Antibody substitutions at the BRCT domain of a DNA ligase

The target is the BRCT domain of DNA ligase from Haloquadratum walsbyi. Its binding site consists mostly of loops, bordered by helix and strand residues.

Target sequence: TTNAPLSDLTFVFTGSLSVPRTTATTYIERHGGNATGSVSSNTDYLVIGDNPGSTKRIDAERNDVPEIDETEFTELLAEHDDTLTWPP

Starting antibody Fv: VH: EVQLVQSGAEVKKPGSSVKVSCKASGGSFSRSSISWVRQAPGQGLEWMGVIRPLYGTANYAQKFQGRVTITADESTSTAYMELSSLRSEDTAVYYCARFLSSTSGDEPRYYWGQGTLVTVSS VL: NFMLTQPHSVSESPGKTVTISCTRSSGDIGDNDVQWYQQRPGSAPTTVIYDNDKRPSGVPDRFSGSIDSSSNSASLTISGLKTEDEADYYCQSIDEDTNTWVFGGGTKLTVL

Predicted structure:
Amino acid sequence: TTNAPLSDLTFVFTGSLSVPRTTATTYIERHGGNATGSVSSNTDYLVIGDNPGSTKRIDAERNDVPEIDETEFTELLAEHDDTLTWPP
Amino acid sequence: EVQLVQSGAEVKKPGSSVKVSCKASGGSFSRSSISWVRQAPGQGLEWMGVIRPLYGTANYAQKFQGRVTITADESTSTAYMELSSLRSEDTAVYYCARFLSSTSGDEPRYYWGQGTLVTVSS
Amino acid sequence: NFMLTQPHSVSESPGKTVTISCTRSSGDIGDNDVQWYQQRPGSAPTTVIYDNDKRPSGVPDRFSGSIDSSSNSASLTISGLKTEDEADYYCQSIDEDTNTWVFGGGTKLTVL
Repeated sequence: TTNAPLSDLTFVFTGSLSVPRTTATTYIERHGGNATGSVSSNTDYLVIGDNPGSTKRIDAERNDVPEIDETEFTELLAEHDDTLTWPP
Repeated sequence: EVQLVQSGAEVKKPGSSVKVSCKASGGSFSRSSISWVRQAPGQGLEWMGVIRPLYGTANYAQKFQGRVTITADESTSTAYMELSSLRSEDTAVYYCARFLSSTSGDEPRYYWGQGTLVTVSS
Repeated sequence: NFMLTQPHSVSESPGKTVTISCTRSSGDIGDNDVQWYQQRPGSAPTTVIYDNDKRPSGVPDRFSGSIDSSSNSASLTISGLKTEDEADYYCQSIDEDTNTWVFGGGTKLTVL
């Protein structure tokens, strides 16, 4: 069966992560989640790397979107399915 | 309290390699990123690459892909940058720069090492 | 891939105010926060502004940073100029798509 452990979750990324942006967004989508380019009230998490962008962080604050770093993101993935590893 | 201490100056011949060390103290070494930046005499700052010790992943500027290797030793809290096939234009001061995230309780910014002069001459 | 463009040099008298610009060539200046580094001759760079407008502990409040979406640029402003402020200043941001740093070309500040 297809495993979609991140279904119903929407992520936005900002800043420099351990992988290129397209690798991050593909990973989310491969596991059933949604990765978008801007923060909205539908965003579940803003994942922050080094040198993140103020625009996305301001939007996250305005929309009550939690900010998590890459370590917290790794932990979040493991909570949903312990076979999910980051980076891929 | 955060400190980055680099190895001493080196003189190298063309065609050889150099390995510069960067010992970090303060904060979590594994949860930081270590970038390497060089500066040729009279020139601006040039980014070479980064390592994230927790993940063991390195990313390099395309200019240096194939010639640079960045590694980290968590047991000694030391990052290394090795540049091979040295040429005279590789003469520069090499800096390490460490980013600490806000989750470590430190200011989320970059801290710089003192620099290491590498001179490539025949 | 984008570039950050700075003026090559600026000069101003002690006690006055100078602003150094850092213009981003493509994408939005707000997408990735801008850091500013001061480098005195013979010394390593030090951070004077991070996250567009925040000062590290120990940096005088006469240093300030800002960004402007309409000109797609960041600015470092130094008020009450002192001769000790004479240095090279670099802006820096990241290209998230390639996971690389982007530096401006540097600005030499002369305090006359």

Every structure and every effect on binding described here is predicted by computation, not measured. Numbering runs sequentially along each chain, without an antibody numbering scheme.

At the start, the heavy chain meets target Ser16 to Ser18, Asp50, Asp69, Glu70, Trp86 and Pro87. The light chain lies along two target stretches, Thr14 to Arg21 and Asn51 to Thr55. Each trial modifies the best design so far, called the template, and is compared with it.

1. Heavy-chain Arg31→Ser + light-chain Glu96→Asp lowers predicted affinity, so the template stays. Heavy-chain position 31 only grazes target Thr71 with either residue. In CDR-L3, aspartate keeps the salt bridge to target Arg21 but loses glutamate's hydrogen bond and packing with Thr14. That points to the shorter acid, although this pair alone cannot establish it.

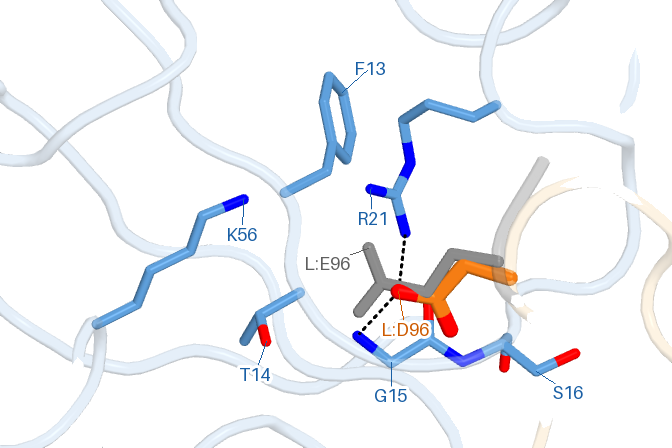
Light-chain Glu96→Asp near target Thr14, Gly15 and Arg21, with the old side chain gray, the new one orange and target residues blue. Here and below, any dashes link polar atoms that lie close in one sampled model; only those that persist from model to model count as bonds in the text.

2. Light-chain Asp97→Asn leaves predicted affinity about the same and is not kept. This CDR-L3 aspartate only brushes target Pro20 and Arg21, and asparagine brushes just Arg21. Despite the nearby arginine, the negative charge seems to contribute little.

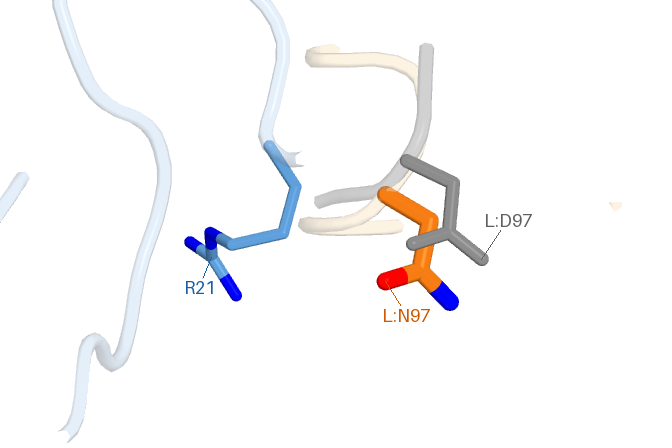
Light-chain Asp97→Asn beside target Arg21.

3. With heavy-chain Tyr55→Ile, predicted affinity hardly moves, and the template stands. The CDR-H2 tyrosine rests against target Ser18, Glu70, Trp86 and Pro87 and hydrogen-bonds to the Glu70 backbone. Isoleucine retains only the packing with Glu70 and Pro87, and some CDR-L1 backbone bonds also go. New contacts may compensate: heavy-chain Arg52 forms a salt bridge with target Glu70, and heavy-chain Leu54 meets target Thr71.

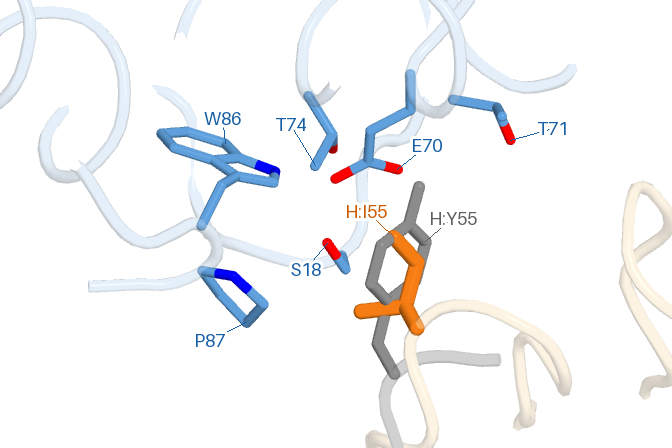
Heavy-chain Tyr55→Ile among target Ser18, Glu70, Trp86 and Pro87.

4. Light-chain Glu96→Asp on its own makes predicted affinity fall, so glutamate stays. As in trial 1, the salt bridge to target Arg21 survives while the Thr14 contacts disappear, and light-chain Ile94 loses its packing against target Gly15. The charge is unchanged, so the likely cost is the reach lost with one methylene group.

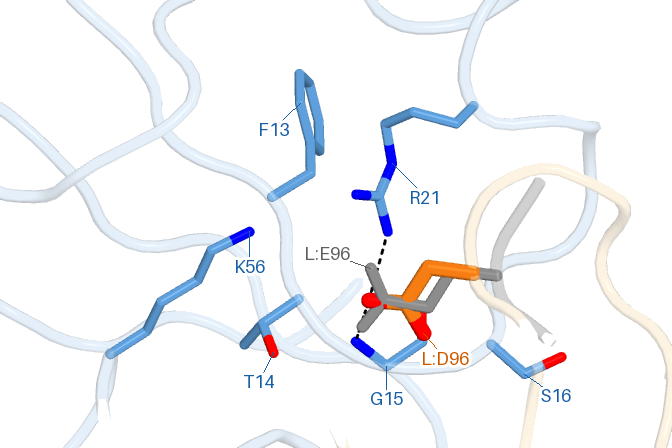
Light-chain Glu96→Asp facing target Thr14, Gly15 and Arg21.

5. Light-chain Asn99→Gly gives essentially unchanged predicted affinity and is not adopted. The asparagine's hydrogen bonds to target Ser16 and the backbone of Leu17 and Val19 vanish. Contacts appear elsewhere, including a salt bridge from heavy-chain Arg31 to target Glu75. Either these offset the loss, or the original bonds are worth little more than bonds to water.

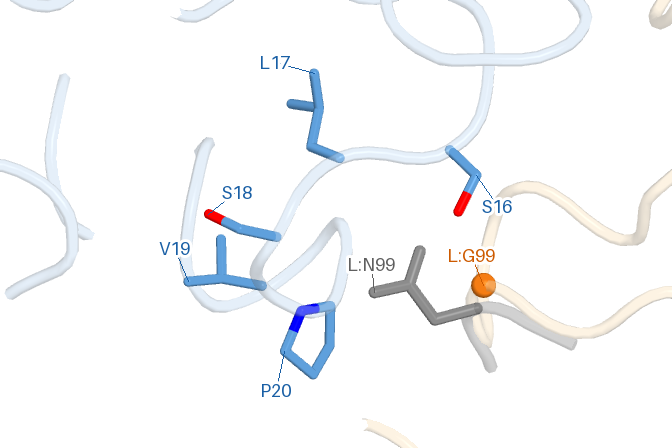
Light-chain Asn99→Gly along target Ser16 to Pro20.

6. After heavy-chain Phe99→Tyr + light-chain Glu96→Asn, predicted affinity is level with the template, which is retained. Either aromatic ring lies against target Asp50. The light-chain asparagine gives up target Thr14 and the Arg21 salt bridge, but stays on Gly15 and bonds to the Ser16 backbone. Asparagine is as short as aspartate, so length cannot be the whole story here: its amide may suit this loop, or the tyrosine may mask a loss.

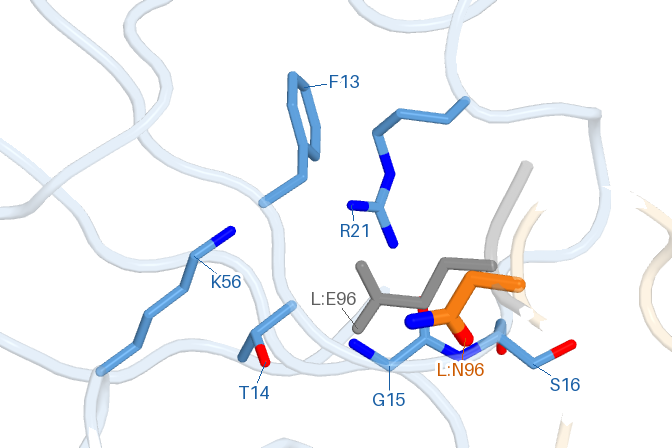
Light-chain Glu96→Asn near target Gly15, Ser16 and Arg21.

7. Light-chain Asp97→Gln makes no real difference to predicted affinity and is set aside. The longer side chain turns a glancing contact with target Arg21 into proper packing. Together with trial 2, this suggests a peripheral position where an added contact earns little.

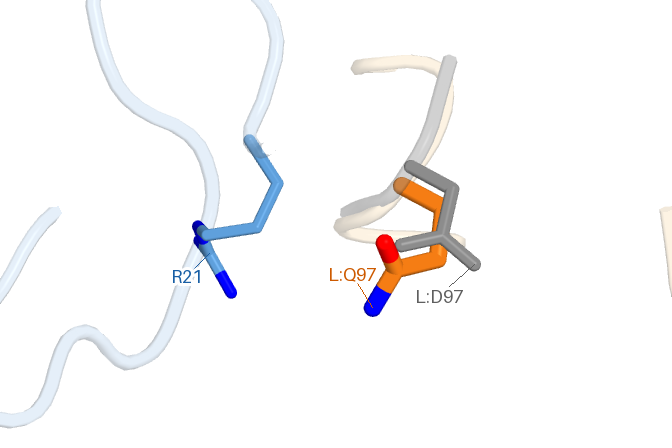
Light-chain Asp97→Gln next to target Arg21.

8. With heavy-chain Tyr110→Phe + light-chain Asp97→Pro, predicted affinity decreases, and neither is kept. The tyrosine skims target Asp50 and Asn51, whereas phenylalanine settles against Asn51. The proline remains marginal to target Arg21. These contacts do not explain the drop. Proline may strain CDR-L3, or the missing hydroxyl may matter.

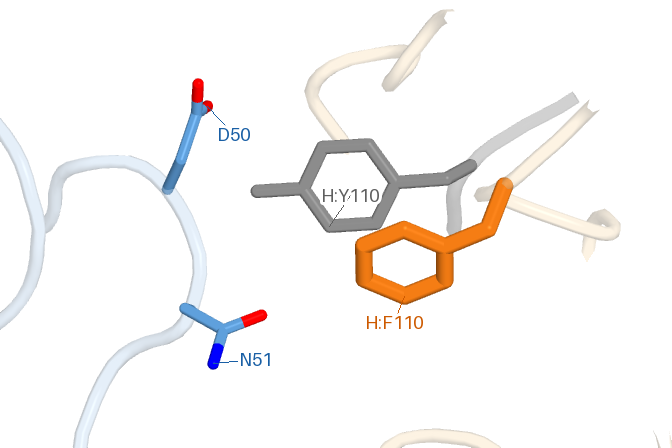
Heavy-chain Tyr110→Phe beside target Asp50 and Asn51.

9. Light-chain Asp33→Gly raises predicted affinity and becomes part of the template. This CDR-L1 position keeps its backbone hydrogen bonds to target Asn51 and Pro52, while shedding its packing on Pro52 and Gly53 and its bonds to Ser54. Neighboring backbone bonds to target Gly53 through Thr55 also go, though heavy-chain Tyr55 gains a bond to target Thr74. The contacts alone do not account for the gain. Glycine may ease the loop's fit or avoid the cost of partly burying a charge.

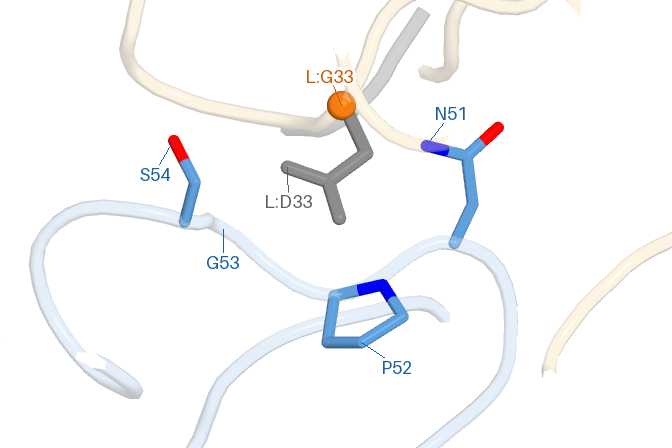
Light-chain Asp33→Gly against target Asn51 to Ser54.

10. Heavy-chain Ser102→Arg increases predicted affinity and is carried forward. In CDR-H3, the serine hydrogen-bonds to target Arg57. Arginine instead reaches the backbone of target Glu67 and forms a salt bridge with Glu72. A long, positive side chain plausibly suits this acidic patch. Elsewhere, heavy-chain Tyr110 now packs against target Asn51, and light-chain Lys54 comes near the like charge of target Arg57.

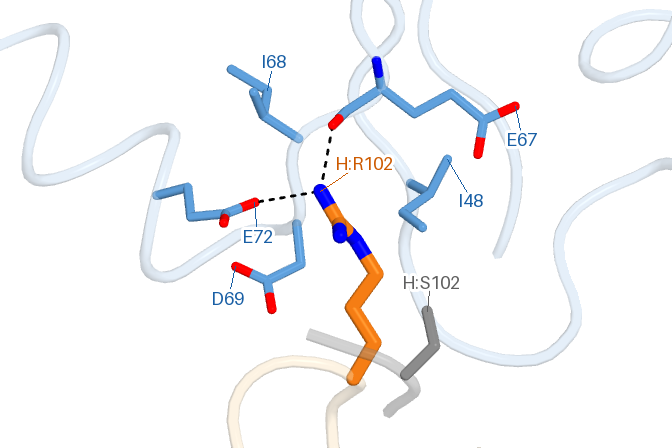
Heavy-chain Ser102→Arg near target Ile48, Glu67 and Glu72, with the old binder laid onto the new pose.

11. For heavy-chain Leu100→Pro + light-chain Asn52→Asp, predicted affinity is higher, and both enter the template. Heavy-chain position 100 makes no lasting target contact before or after. In CDR-L2, asparagine hardly reaches target Ser54, but aspartate packs against it and bonds to both its side chain and backbone. Carboxylates often favor such sites at the start of a helix. Proline could also help by shaping CDR-H3, where heavy-chain Arg102 now meets target Ile48 and the Gly49 backbone, so the credit cannot be divided.

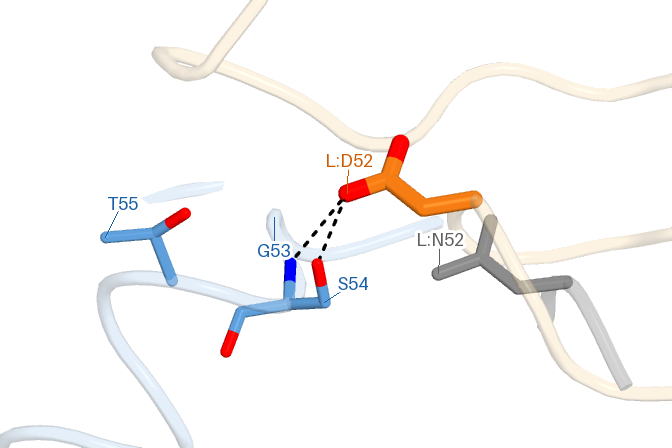
Light-chain Asn52→Asp by target Gly53, Ser54 and Thr55.

12. On heavy-chain Tyr55→Leu, predicted affinity falls sharply, so tyrosine stays. The ring lies against target Ser18 and Pro87, which leucine scarcely reaches. Heavy-chain Arg31, Arg102 and Tyr110 also lose hydrogen bonds to target Thr71, Gly49 and Asp50, respectively. Isoleucine is tolerated in trial 3, so aromaticity is not a general requirement. The different branching may matter, or this template may depend more on the ring.

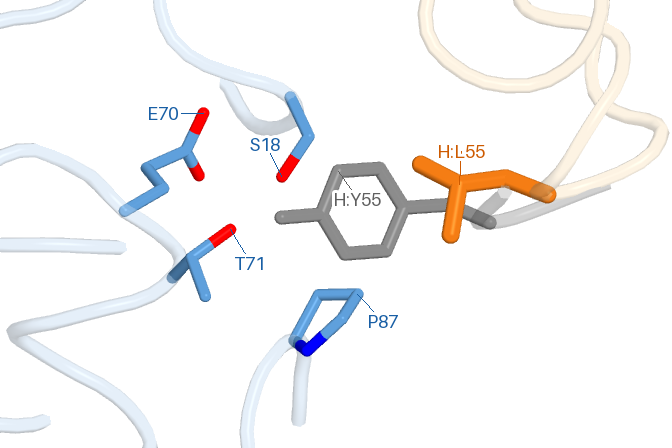
Heavy-chain Tyr55→Leu near target Ser18, Glu70 and Pro87.

13. Heavy-chain Phe99→Arg + light-chain Gly33→Asp gives much lower predicted affinity and is discarded. The arginine keeps phenylalanine's packing with target Asp50 and adds a salt bridge. The aspartate trades a backbone bond to target Asn51 for contacts with Pro52 and Ser54 and a salt bridge to Arg57. Meanwhile, heavy-chain Arg102 and Tyr110 lose their bonds to target Gly49 and Asp50. Stripping water from the new charges may cost more than pairing them repays. Trial 9 suggests aspartate contributes, but its share is unknown.

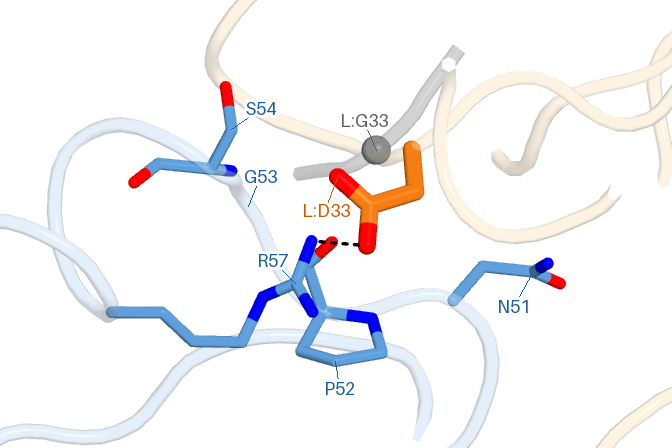
Light-chain Gly33→Asp near target Asn51, Pro52, Ser54 and Arg57.

14. Light-chain Asn32→Arg decreases predicted affinity greatly, leaving the template as it is. This CDR-L1 asparagine hydrogen-bonds to the target Gly15 backbone and to Arg21. Arginine holds on to Gly15 and reaches Ser16, but puts a positive charge beside target Arg21. Heavy-chain Arg52 and Arg102 lose contacts too, suggesting that repulsion and bulk disturb the wider interface.

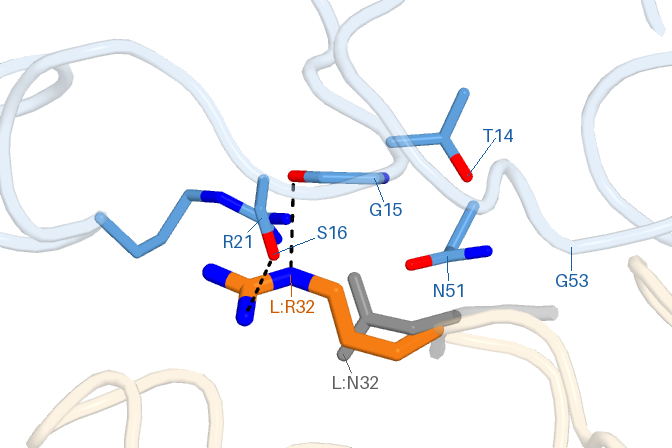
Light-chain Asn32→Arg among target Gly15, Ser16 and Arg21.

15. With light-chain Asn32→Ser, predicted affinity is lower, and asparagine is retained. Serine bonds to target Asn51 in place of Gly15 and Arg21, and heavy-chain Tyr110 loses its bond to target Asp50. Since a small, neutral residue also costs something, asparagine's own hydrogen bonds probably matter.

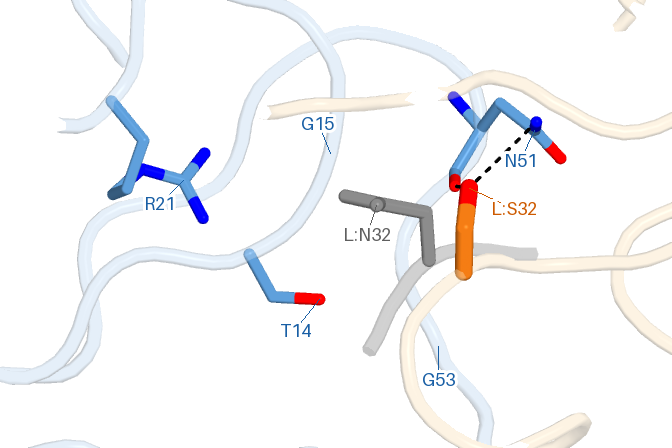
Light-chain Asn32→Ser with target Gly15, Arg21 and Asn51.

16. Heavy-chain Phe99→Lys + light-chain Gly33→Asp makes predicted affinity fall steeply, and the pair is dropped. In the template, phenylalanine rests on target Asp50 and glycine bonds to the Asn51 backbone. The variant cannot be placed reliably on the target, so there are no new contacts to interpret. The outcome echoes trial 13, again without separating the substitutions.

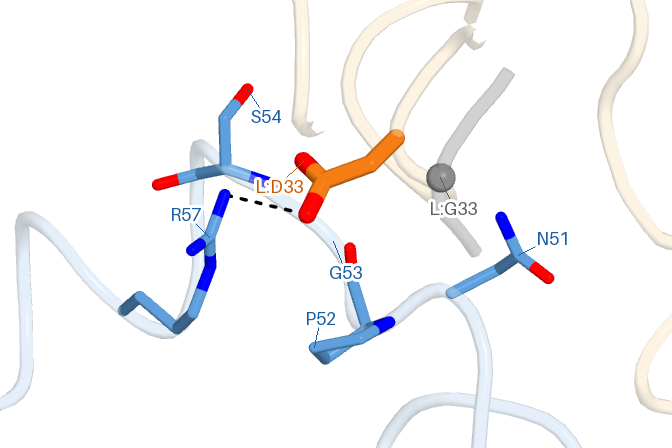
Light-chain Gly33→Asp with target Asn51 to Ser54 and Arg57.

17. Light-chain Asp51→Trp + light-chain Ile94→Asp lowers predicted affinity and is not kept. Tryptophan loses the hydrogen bond to target Asn51, bonding to the Asp50 backbone and lying against Pro52 and Arg57. The new aspartate replaces isoleucine's packing on target Gly15 and Ser16 with packing and hydrogen bonds at Ser16 and Asn51. Heavy-chain Arg52 and Arg102 and light-chain Asn32 lose hydrogen bonds, so the new contacts may come at the expense of the existing network. Either substitution could be responsible.

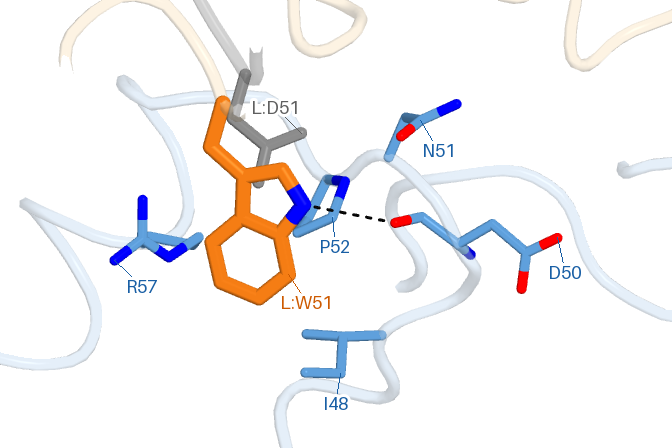
Light-chain Asp51→Trp near target Asp50, Asn51, Pro52 and Arg57.

The best design is the template from trial 11, with much higher predicted affinity than the start and a confidently modelled interface. It carries heavy-chain Leu100→Pro + Ser102→Arg and light-chain Asp33→Gly + Asn52→Asp.

Final sequence: VH: EVQLVQSGAEVKKPGSSVKVSCKASGGSFSRSSISWVRQAPGQGLEWMGVIRPLYGTANYAQKFQGRVTITADESTSTAYMELSSLRSEDTAVYYCARFPSRTSGDEPRYYWGQGTLVTVSS VL: NFMLTQPHSVSESPGKTVTISCTRSSGDIGDNGVQWYQQRPGSAPTTVIYDDDKRPSGVPDRFSGSIDSSSNSASLTISGLKTEDEADYYCQSIDEDTNTWVFGGGTKLTVL

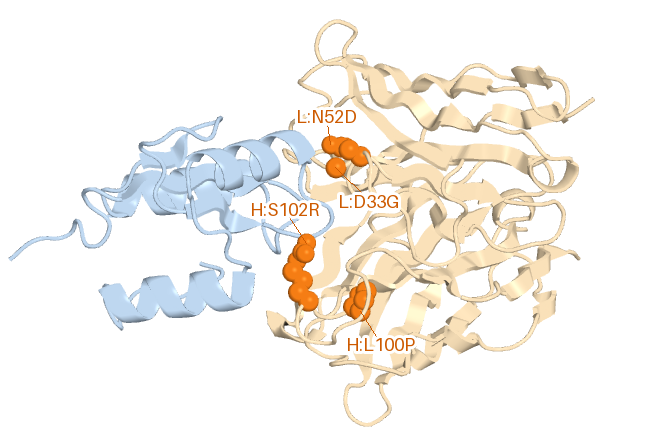
The whole final complex, with the target pale blue, the binder pale orange and side chains that differ from the start as orange spheres.

For this target, the predictions favor a binder that holds both the loop around Ser16 and the loop around Asp50. Heavy-chain Arg52 spans them, while heavy-chain Ser33, Phe99 and Tyr110 surround target Asp50. They favor a long, positive arginine at heavy-chain 102, and tyrosine at heavy-chain 55 against target Ser18 and Pro87, although isoleucine serves in the starting design.

On the light chain, the preferred residues are asparagine at 32, linking target Gly15 and Arg21, glycine at 33, and glutamate over aspartate at 96. Light-chain Asp52, facing target Ser54, is favored together with heavy-chain Pro100. In the starting design, light-chain 97 accepts either amide and light-chain 99 accepts glycine.

The predictions argue against leucine at heavy-chain 55 and against arginine or serine at light-chain 32. Other warnings apply to pairs: a positive residue at heavy-chain 99 with light-chain Asp33, light-chain Trp51 with Asp94, and heavy-chain Phe110 with light-chain Pro97. A new salt bridge or hydrogen bond does not ensure higher predicted affinity, particularly when existing bonds to target Gly49 and Asp50 are lost along the way.